Engineer: The feature that stands out on this target is a proline near the start of a surface helix, with small greasy residues and charged ones further along. The target is a heavy-metal-associated domain-containing protein from Mucilaginibacter, possibly one domain of a longer chain, and the binder is a nanobody.
Target sequence: MAASKTILFKTSMKCAGCVASVTPGLDALKEVRSWKADVSGAEKTLTVDAEETAIPIVVAVLEKVGFKAERIS
Starting binder sequence: QVQLQESGGGLVQAGGSLRLSCAASGNTDDIIFTGWYRQAPGKERELVAGINSSGETAYADSVKGRFTISRDNAKNTVYLQMNSLKPEDTAVYYCAVLDISVLLSGRLPAYWGQGTQVTVSS

Predicted starting complex, target first:
Amino acid sequence: MAASKTILFKTSMKCAGCVASVTPGLDALKEVRSWKADVSGAEKTLTVDAEETAIPIVVAVLEKVGFKAERIS
Amino acid sequence: QVQLQESGGGLVQAGGSLRLSCAASGNTDDIIFTGWYRQAPGKERELVAGINSSGETAYADSVKGRFTISRDNAKNTVYLQMNSLKPEDTAVYYCAVLDISVLLSGRLPAYWGQGTQVTVSS
Repeated sequence: MAASKTILFKTSMKCAGCVASVTPGLDALKEVRSWKADVSGAEKTLTVDAEETAIPIVVAVLEKVGFKAERIS
Repeated sequence: QVQLQESGGGLVQAGGSLRLSCAASGNTDDIIFTGWYRQAPGKERELVAGINSSGETAYADSVKGRFTISRDNAKNTVYLQMNSLKPEDTAVYYCAVLDISVLLSGRLPAYWGQGTQVTVSS
């Protein structure tokens, strides 16, 4: 069983409504153990506890809903 | 509905190479991710390589540097090039796709191929 990692993304999500729109997609991913968005600061971030193989999935979910995601860790 | 057909499996000596193909047909417009999974006897199915709609890839540590995933959009086909094969790579390999419209409706939306056997002899 591969260990999950803490992966940090910079995102274009700006508000709670943006986070709500991606929540069903992210919650449905078995490859993601947990996630947290922080849109309160200057830099909008998404933190994901998942295997590295999930990174393209997470990026694709955000992009399809209309947001960008760029790994910064 | 999406149908997936895997091909390219077989018996190969350790150190050899195989190229798997996963051809998708049907309603492919909402596919956001295609992954190659494998399941060896007595083990859980594991994701070994994946590619998303924008072309980003990721690999399990056990196959990095040996396996390469790629996509031909004109053919709706995803490939897994497997080099430097080891007996530990012996498994049934499945392709699976993730459909965003089904995912956002709260269903578990992977469509799976029937699998192709890869056997690596020492």
Numbering is sequential along each chain. What does the binder do around that proline at the start?

Analyst: The proline is the target's P56. The binder's N52, in CDR2, hydrogen-bonds through its side chain to P56's backbone and lies against P56 and the target's A60. The binder's F33 covers the target's P56 and I57, while its I32 meets the target's A60, V61 and K64. CDR3 supplies I100, L103 and L104, which reach the target's V61, K64, G25, A28, L29 and V65. Nothing here comes from a bench: structures and outcomes alike are computed, and whether any of these designs really binds is unknown.

Engineer: Round 1 is A to G at position 58, in CDR2. What happens?

Analyst: The edit is predicted to be helpful, so it joins the running best. A58 rested on the target's T53 and P56; G58 only grazes those two and the target's E52. Elsewhere, the binder's D61 gains a salt bridge with the target's K5, though it also sits near the like-charged E52 of the target. Less contact with a better result suggests that space is tight here and a smaller residue suits it.

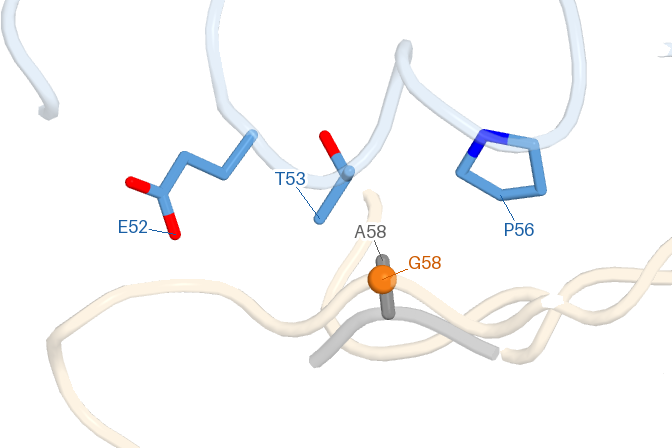
Close-up of A to G at position 58, with the old side chain gray, the new one orange and the target's E52, T53 and P56 blue. Each close-up shows one of several predicted models, with close polar atoms joined by dashes; the text goes by what most predictions agree on, which may be fewer bonds.

Engineer: Round 2 pairs E to R at position 56, in CDR2, with I to L at position 100, in CDR3. Up or down?

Analyst: Computed binding goes down, and the running best stays as it was. E56 lay against the target's V59, whereas R56 moves onto P56. L100 keeps I100's contact with the target's K64. The contacts don't explain the loss, and the pair can't say which edit is responsible.

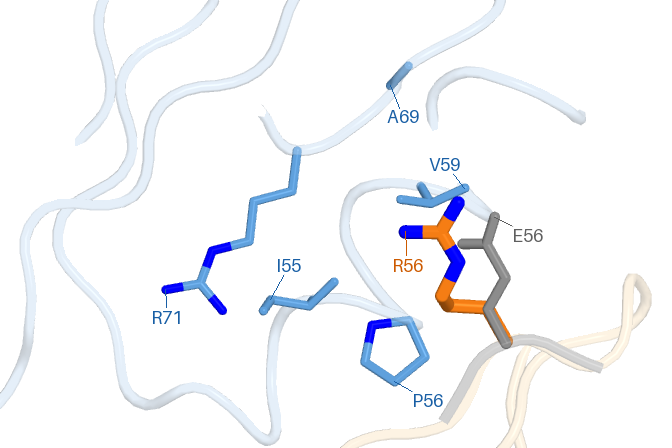
Close-up of E to R at position 56, with the target's I55, P56, V59, A69 and R71.

Engineer: Round 3 uses E to R at position 56 again, now with G to N at position 106, in CDR3. Does the new partner change the picture?

Analyst: No, this pair also underperforms the running best in silico and is dropped. R56 leaves the target's V59 for P56 and forms a salt bridge with the target's E70. Neither G106 nor N106 holds a lasting contact with the target. A new salt bridge clearly isn't enough by itself to raise the prediction, and the cause of the loss stays open.

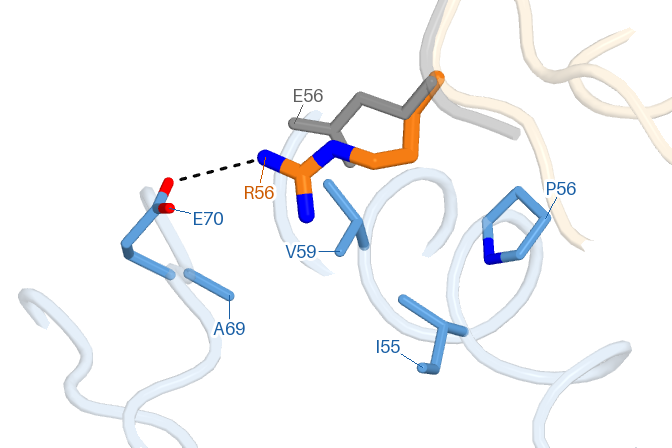
Close-up of E to R at position 56, with the target's I55, P56, V59, A69 and E70.

Engineer: Round 4 has three CDR3 edits: I to L at position 100, L to A at position 103 and G to N at position 106. How do they do together?

Analyst: Together they are predicted to improve binding, and all three are carried forward. L100 still touches the target's K64 and adds a backbone hydrogen bond to it. L103 had rested on the target's A28; A103 gives that up, and N106 just brushes A28. The binder's D99 and R45 gain backbone hydrogen bonds to the target's K64 and K30, and its S53 gains one to E63, while Y37 loses its hydrogen bond to the target's E31. The added polar contacts may outweigh the lost greasy one, but no single edit can take the credit.

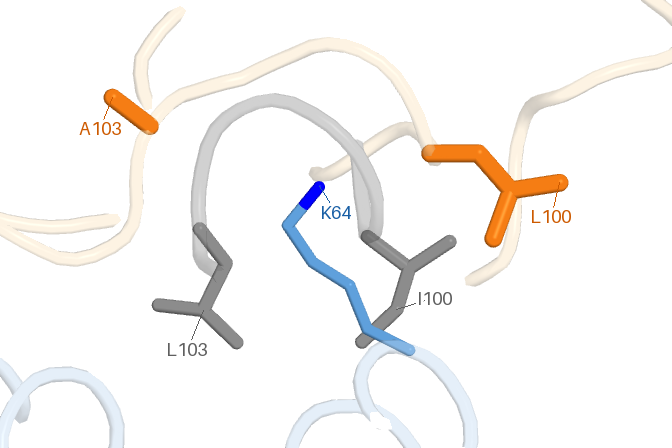
Close-up of L to A at position 103 and I to L at position 100, with the old binder laid onto the new pose and the target's K64 shown.

Engineer: Round 5 stays in CDR2: S to G at position 54, E to L at position 56 and G to A at position 58. Better or worse?

Analyst: The trio is predicted to impair binding, so none of it is kept. Position 54 has no lasting target contact either way. L56 spreads over the target's I55, P56 and V59, and A58 again rests on T53 and P56. Yet the pose shifts, and the binder loses R45's backbone hydrogen bond to the target's K30 and S53's hydrogen bond to E63. Extra greasy contact may not repay those polar losses, though the three effects can't be separated.

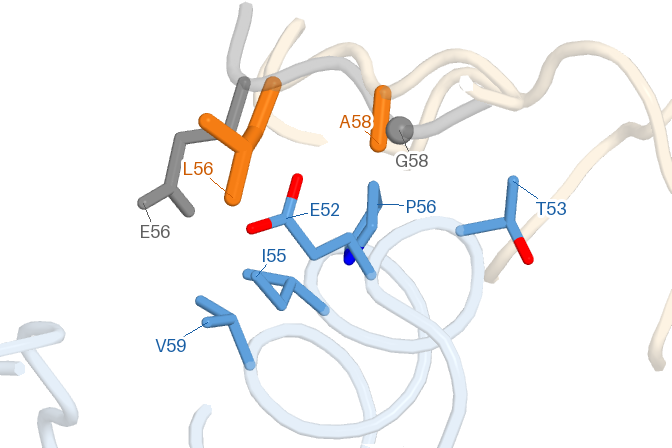
Close-up of E to L at position 56 and G to A at position 58, with the target's E52, T53, I55, P56 and V59.

Engineer: Round 6 is G to F at position 50, at the edge of CDR2 near the target's P56. Does an aromatic ring work there?

Analyst: It is predicted to be strongly harmful, and the running best is unchanged. G50 only skims the target's P56. With F50, the model finds no placement it can trust, so there are no new contacts to interpret. The likeliest reason is size: a large ring replaces a residue with no side chain.

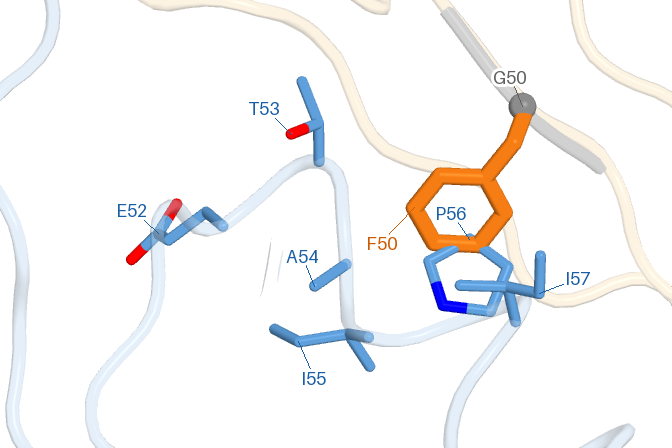
Close-up of G to F at position 50, with the variant laid onto the earlier design's pose and the target's E52, T53, A54, I55, P56 and I57 shown.

Engineer: Round 7 is D to T at position 99, in CDR3, where the backbone hydrogen-bonds to the target's K64. What does the side chain matter?

Analyst: A great deal, it seems: the edit is predicted to diminish binding by a wide margin, and D99 stays. No reliable pose emerges with T99. Because the backbone makes the listed bond, the contacts don't directly explain the loss. Aspartate's negative charge near a positive lysine may help, but no salt bridge is seen between them.

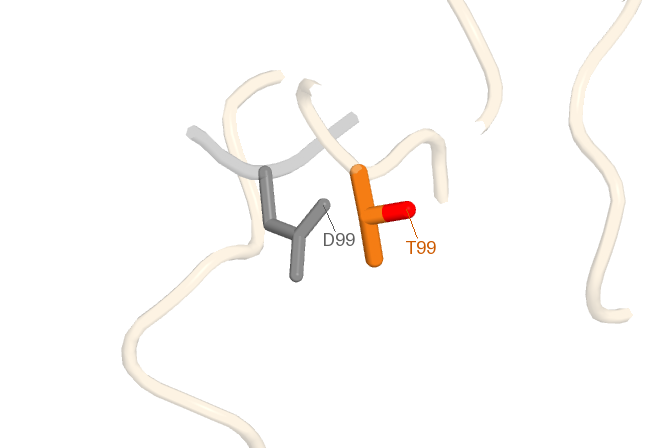
Close-up of D to T at position 99, where no target residue is close enough to be drawn.

Engineer: Round 8 combines G to D at position 50 with S to N at position 101, in CDR3. How does the pair fare?

Analyst: It underperforms badly in silico, and both edits are left out. G50 skimmed the target's P56 and S101 skimmed the target's K64; with D50 and N101, the predicted placement is no longer dependable. The added bulk and charge at position 50 may be to blame, but S to N at position 101 is not tested separately.

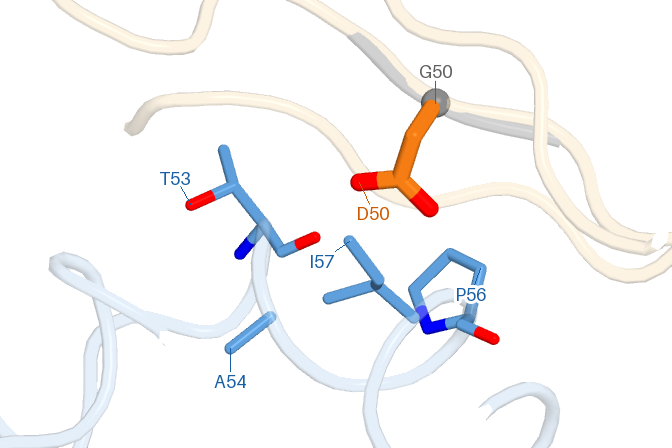
Close-up of G to D at position 50, with the variant laid onto the earlier design's pose and the target's T53, A54, P56 and I57 shown.

Engineer: Round 9 is L to V at position 104, in CDR3, one of the greasy contacts. Does the trim matter?

Analyst: Computed binding goes up, and V104 enters the running best. Leucine and valine rest on the same target residues, P24, G25 and K64, so the contact list shows no difference. The slightly smaller greasy side chain may simply fit better.

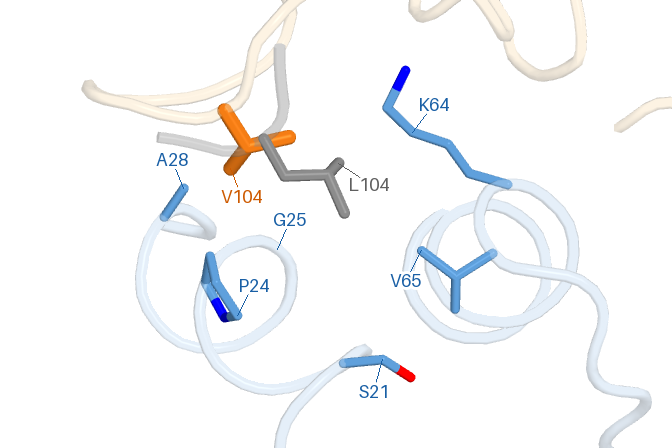
Close-up of L to V at position 104, with the target's S21, P24, G25, A28, K64 and V65.

Engineer: Round 10 tries E to R at position 56 alone. What does it do without a partner?

Analyst: It is predicted to be very harmful, and E56 remains. Here the blame falls on the arginine itself. E56 lightly touched the target's P56 and V59, and R56 settles on V59. The binder even gains a hydrogen bond from Y37 to the target's E31 and a salt bridge from D61 to K5, while P109 leaves the target's I57. Arginine's larger size or its reversed charge may suit this spot poorly, but the contacts don't settle it.

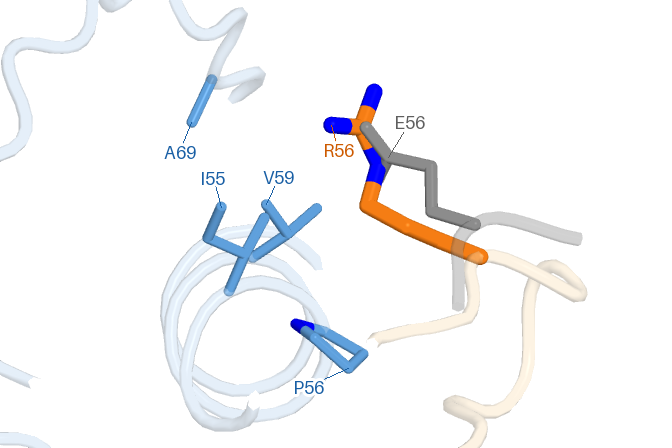
Close-up of E to R at position 56, with the target's I55, P56, V59 and A69.

Engineer: Round 11 is T to I at position 57, next door in CDR2. Is a greasier side chain useful?

Analyst: It is predicted to be helpful, and the binder keeps I57. Threonine and isoleucine both make only light contact with the target's P56. Nearby, the binder's E56 now rests on the target's V59, while its L108 leaves L29. A greasier side chain may sit more comfortably beside proline, although the direct contact hardly changes.

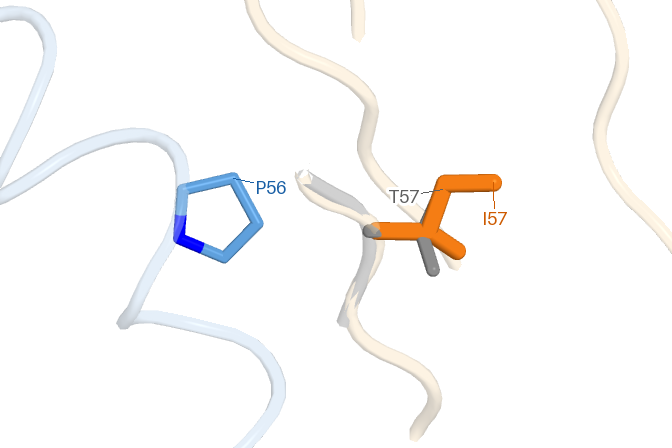
Close-up of T to I at position 57, with the target's P56.

Engineer: Round 12 pairs S to R at position 53 with Y to I at position 59, both in CDR2. What is the verdict?

Analyst: The pair outperforms the running best in silico, and both edits are carried forward. S53 had a hydrogen bond to the target's E63; R53 makes a salt bridge with it instead. At position 59, tyrosine and isoleucine alike only brush the target's T53. Opposite charges meeting at E63 offer a sensible reason for the gain, but the edits came together, so their shares are unknown.

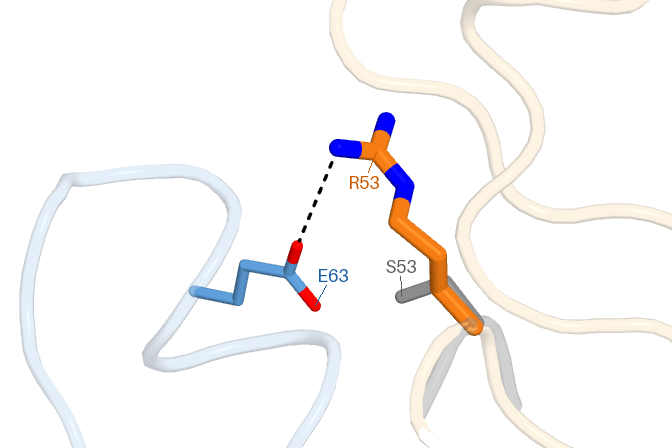
Close-up of S to R at position 53, with the target's E63.

Engineer: Round 13 brings I to V at position 31 in CDR1, E to R at position 56 in CDR2 and S to G at position 105 in CDR3. Does this mix help?

Analyst: No, it is predicted to impair binding severely, and nothing is kept. Positions 31 and 105 have no lasting target contact before or after. R56 trades the target's V59 for P56, and the pose shifts. The binder's D30 gains a salt bridge with the target's K64, but its I32 pulls away from E63 and K64, and its L47 from E31. Losing that coverage may outweigh the new charge pair; the trio doesn't show which edit starts it.

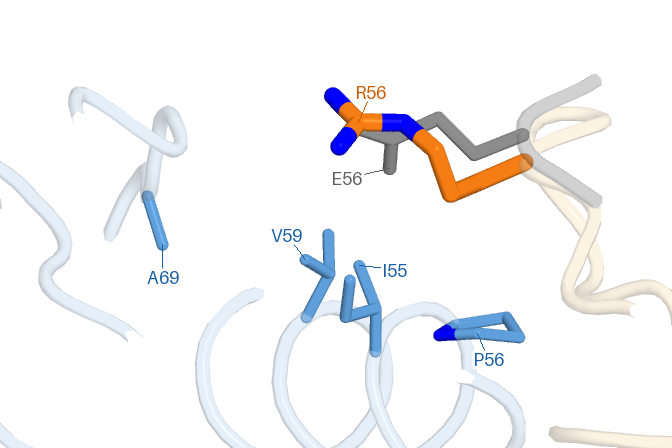
Close-up of E to R at position 56, with the target's I55, P56, V59 and A69.

Engineer: Round 14 joins N to S at position 52 and E to R at position 56. Which way does it go?

Analyst: Sharply down in computed binding, so the running best stands. N52's side chain hydrogen-bonded to the backbone of the target's P56; S52 still lies on P56 but without that bond. R56 covers the target's P56 and V59. The missing hydrogen bond is a plausible part of the loss, though this pair can't isolate it.

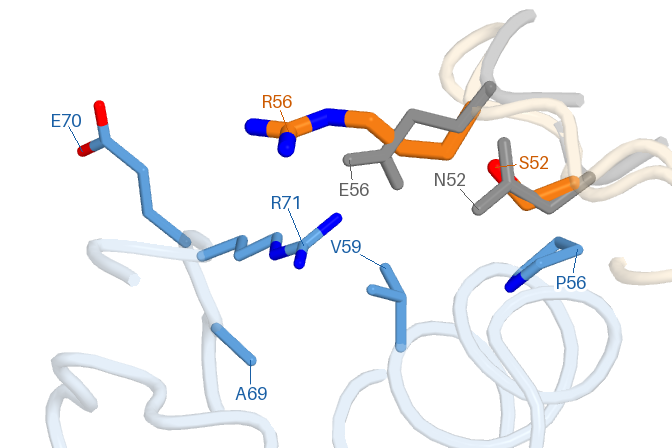
Close-up of E to R at position 56 and N to S at position 52, with the target's P56, V59, A69, E70 and R71.

Engineer: Round 15 is E to R at position 56 by itself, on the current running best. Does the newer background tolerate it?

Analyst: It doesn't: the edit is predicted to be highly harmful again, and E56 stays. R56 only grazes the target's P56, V59 and A69. The binder's N52 also loses its hydrogen bond to P56's backbone, and its R107 comes near the like-charged K30 of the target. The arginine may disturb its neighbors as well as its own contact.

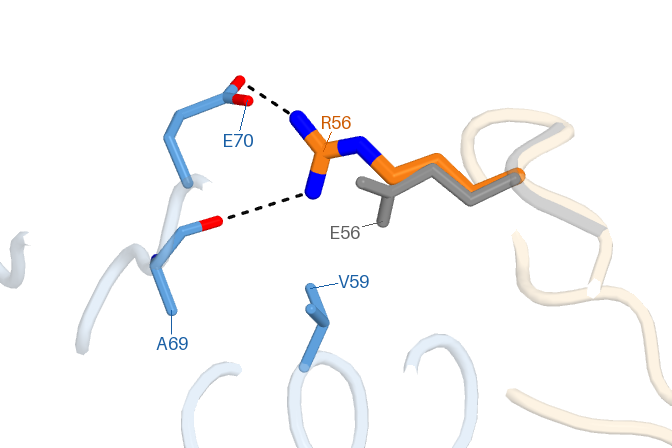
Close-up of E to R at position 56, with the target's V59, A69 and E70.

Engineer: Round 16 isolates N to S at position 52. How much rides on that asparagine?

Analyst: A lot, by this prediction: the edit diminishes computed binding by a wide margin and is rejected. S52 keeps its contact with the target's P56 but loses the hydrogen bond to its backbone. The binder's L98 also leaves the target's V61, and its V104 leaves G25. Serine's shorter side chain probably can't do asparagine's job here.

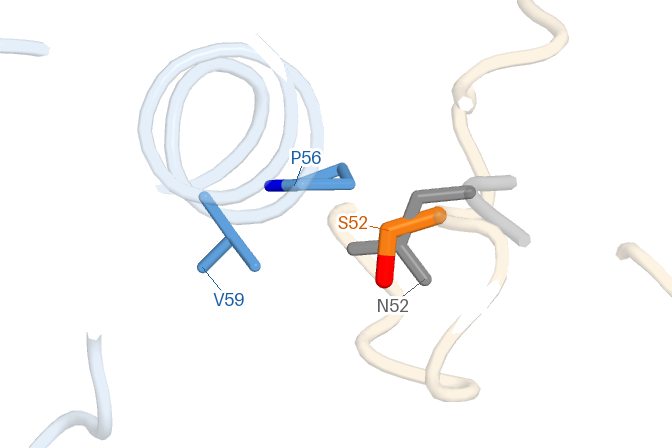
Close-up of N to S at position 52, with the target's P56 and V59.

Engineer: Round 17 puts E to R at position 56 with S to G at position 105. Any different?

Analyst: It is predicted to be strongly harmful, and the running best doesn't move. R56 rests on the target's I55 and V59, and position 105 still lacks a lasting target contact. The binder's D61 gains a salt bridge with the target's K5, but R53 loses its own with E63, and I32 and L98 pull away from E63 and A60. That lost charge pair may contribute, though the pair of edits leaves the shares unclear.

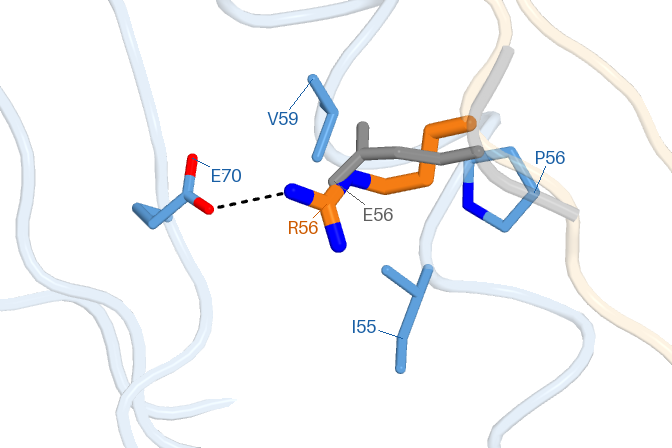
Close-up of E to R at position 56, with the target's I55, P56, V59 and E70.

Engineer: Round 18 is G to Y at position 58, where the binder lightly touches the target's E52, T53 and P56. Can a tyrosine use that space?

Analyst: Apparently not: it underperforms by a wide margin in silico, and G58 stays. The model gives no trustworthy pose with Y58. As at position 50, a large ring in place of glycine is probably too bulky.

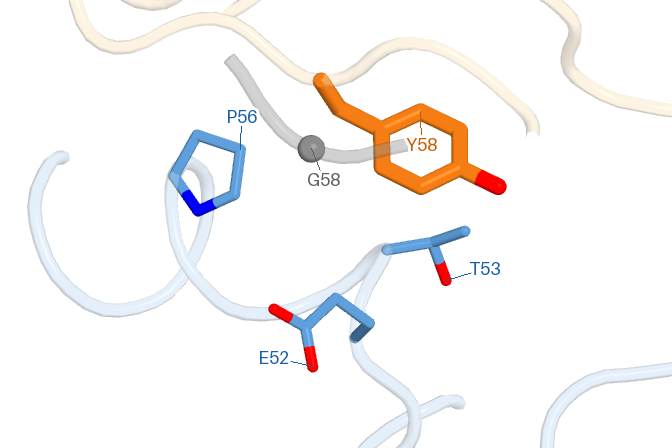
Close-up of G to Y at position 58, with the target's E52, T53 and P56.

Engineer: Which design stands at the end, and how does it compare with the start?

Analyst: The design from round 12, predicted to be far better than the start. It carries S to R at position 53, T to I at 57, A to G at 58, Y to I at 59, I to L at 100, L to A at 103, L to V at 104 and G to N at 106.
Final binder sequence: QVQLQESGGGLVQAGGSLRLSCAASGNTDDIIFTGWYRQAPGKERELVAGINRSGEIGIADSVKGRFTISRDNAKNTVYLQMNSLKPEDTAVYYCAVLDLSVAVSNRLPAYWGQGTQVTVSS

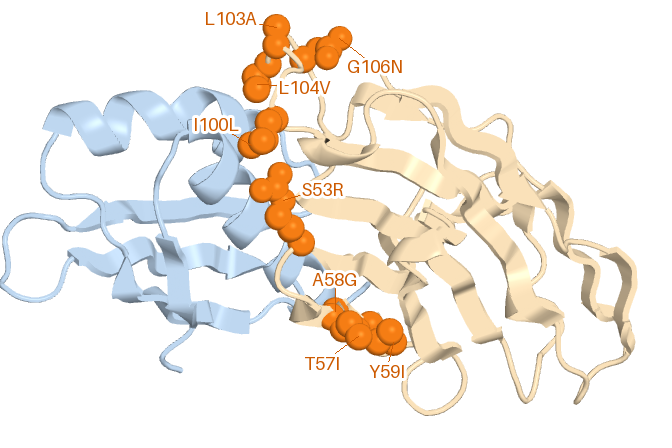
The whole final complex, with the target pale blue, the binder pale orange and the side chains that differ from the start shown as orange spheres.

Engineer: So what does this target want from a binder?

Analyst: Around the target's P56, the predictions favor asparagine at position 52, whose side chain bonds to the proline's backbone; serine alone costs a lot. They favor glycine at position 58, where alanine does worse in round 1's comparison and tyrosine far worse. Glycine also looks best at position 50, though aspartate was tried there only with a partner.

At position 56, glutamate is the choice. Arginine loses in every round, twice on its own, even when it finds new contacts; leucine lost only in company, so it is less certain. Isoleucine is favored at position 57.

Toward the far end of that helix, arginine at position 53 pairs with the target's E63, with the caveat that it arrived alongside isoleucine at 59. In CDR3, keep aspartate at 99 and a compact greasy valine at 104. Leucine at 100, alanine at 103 and asparagine at 106 are supported only as a set.

The binder's I32 and F33 still supply greasy cover over the target's A60, P56 and I57, and its E44 and K64 pair with the target's K30 and E52. Those four were never varied, so their importance is inferred from contacts alone. The main things to avoid are bulk at the two glycines and arginine at 56. And a new salt bridge or hydrogen bond shouldn't be taken as a gain by itself, since several losing designs had one.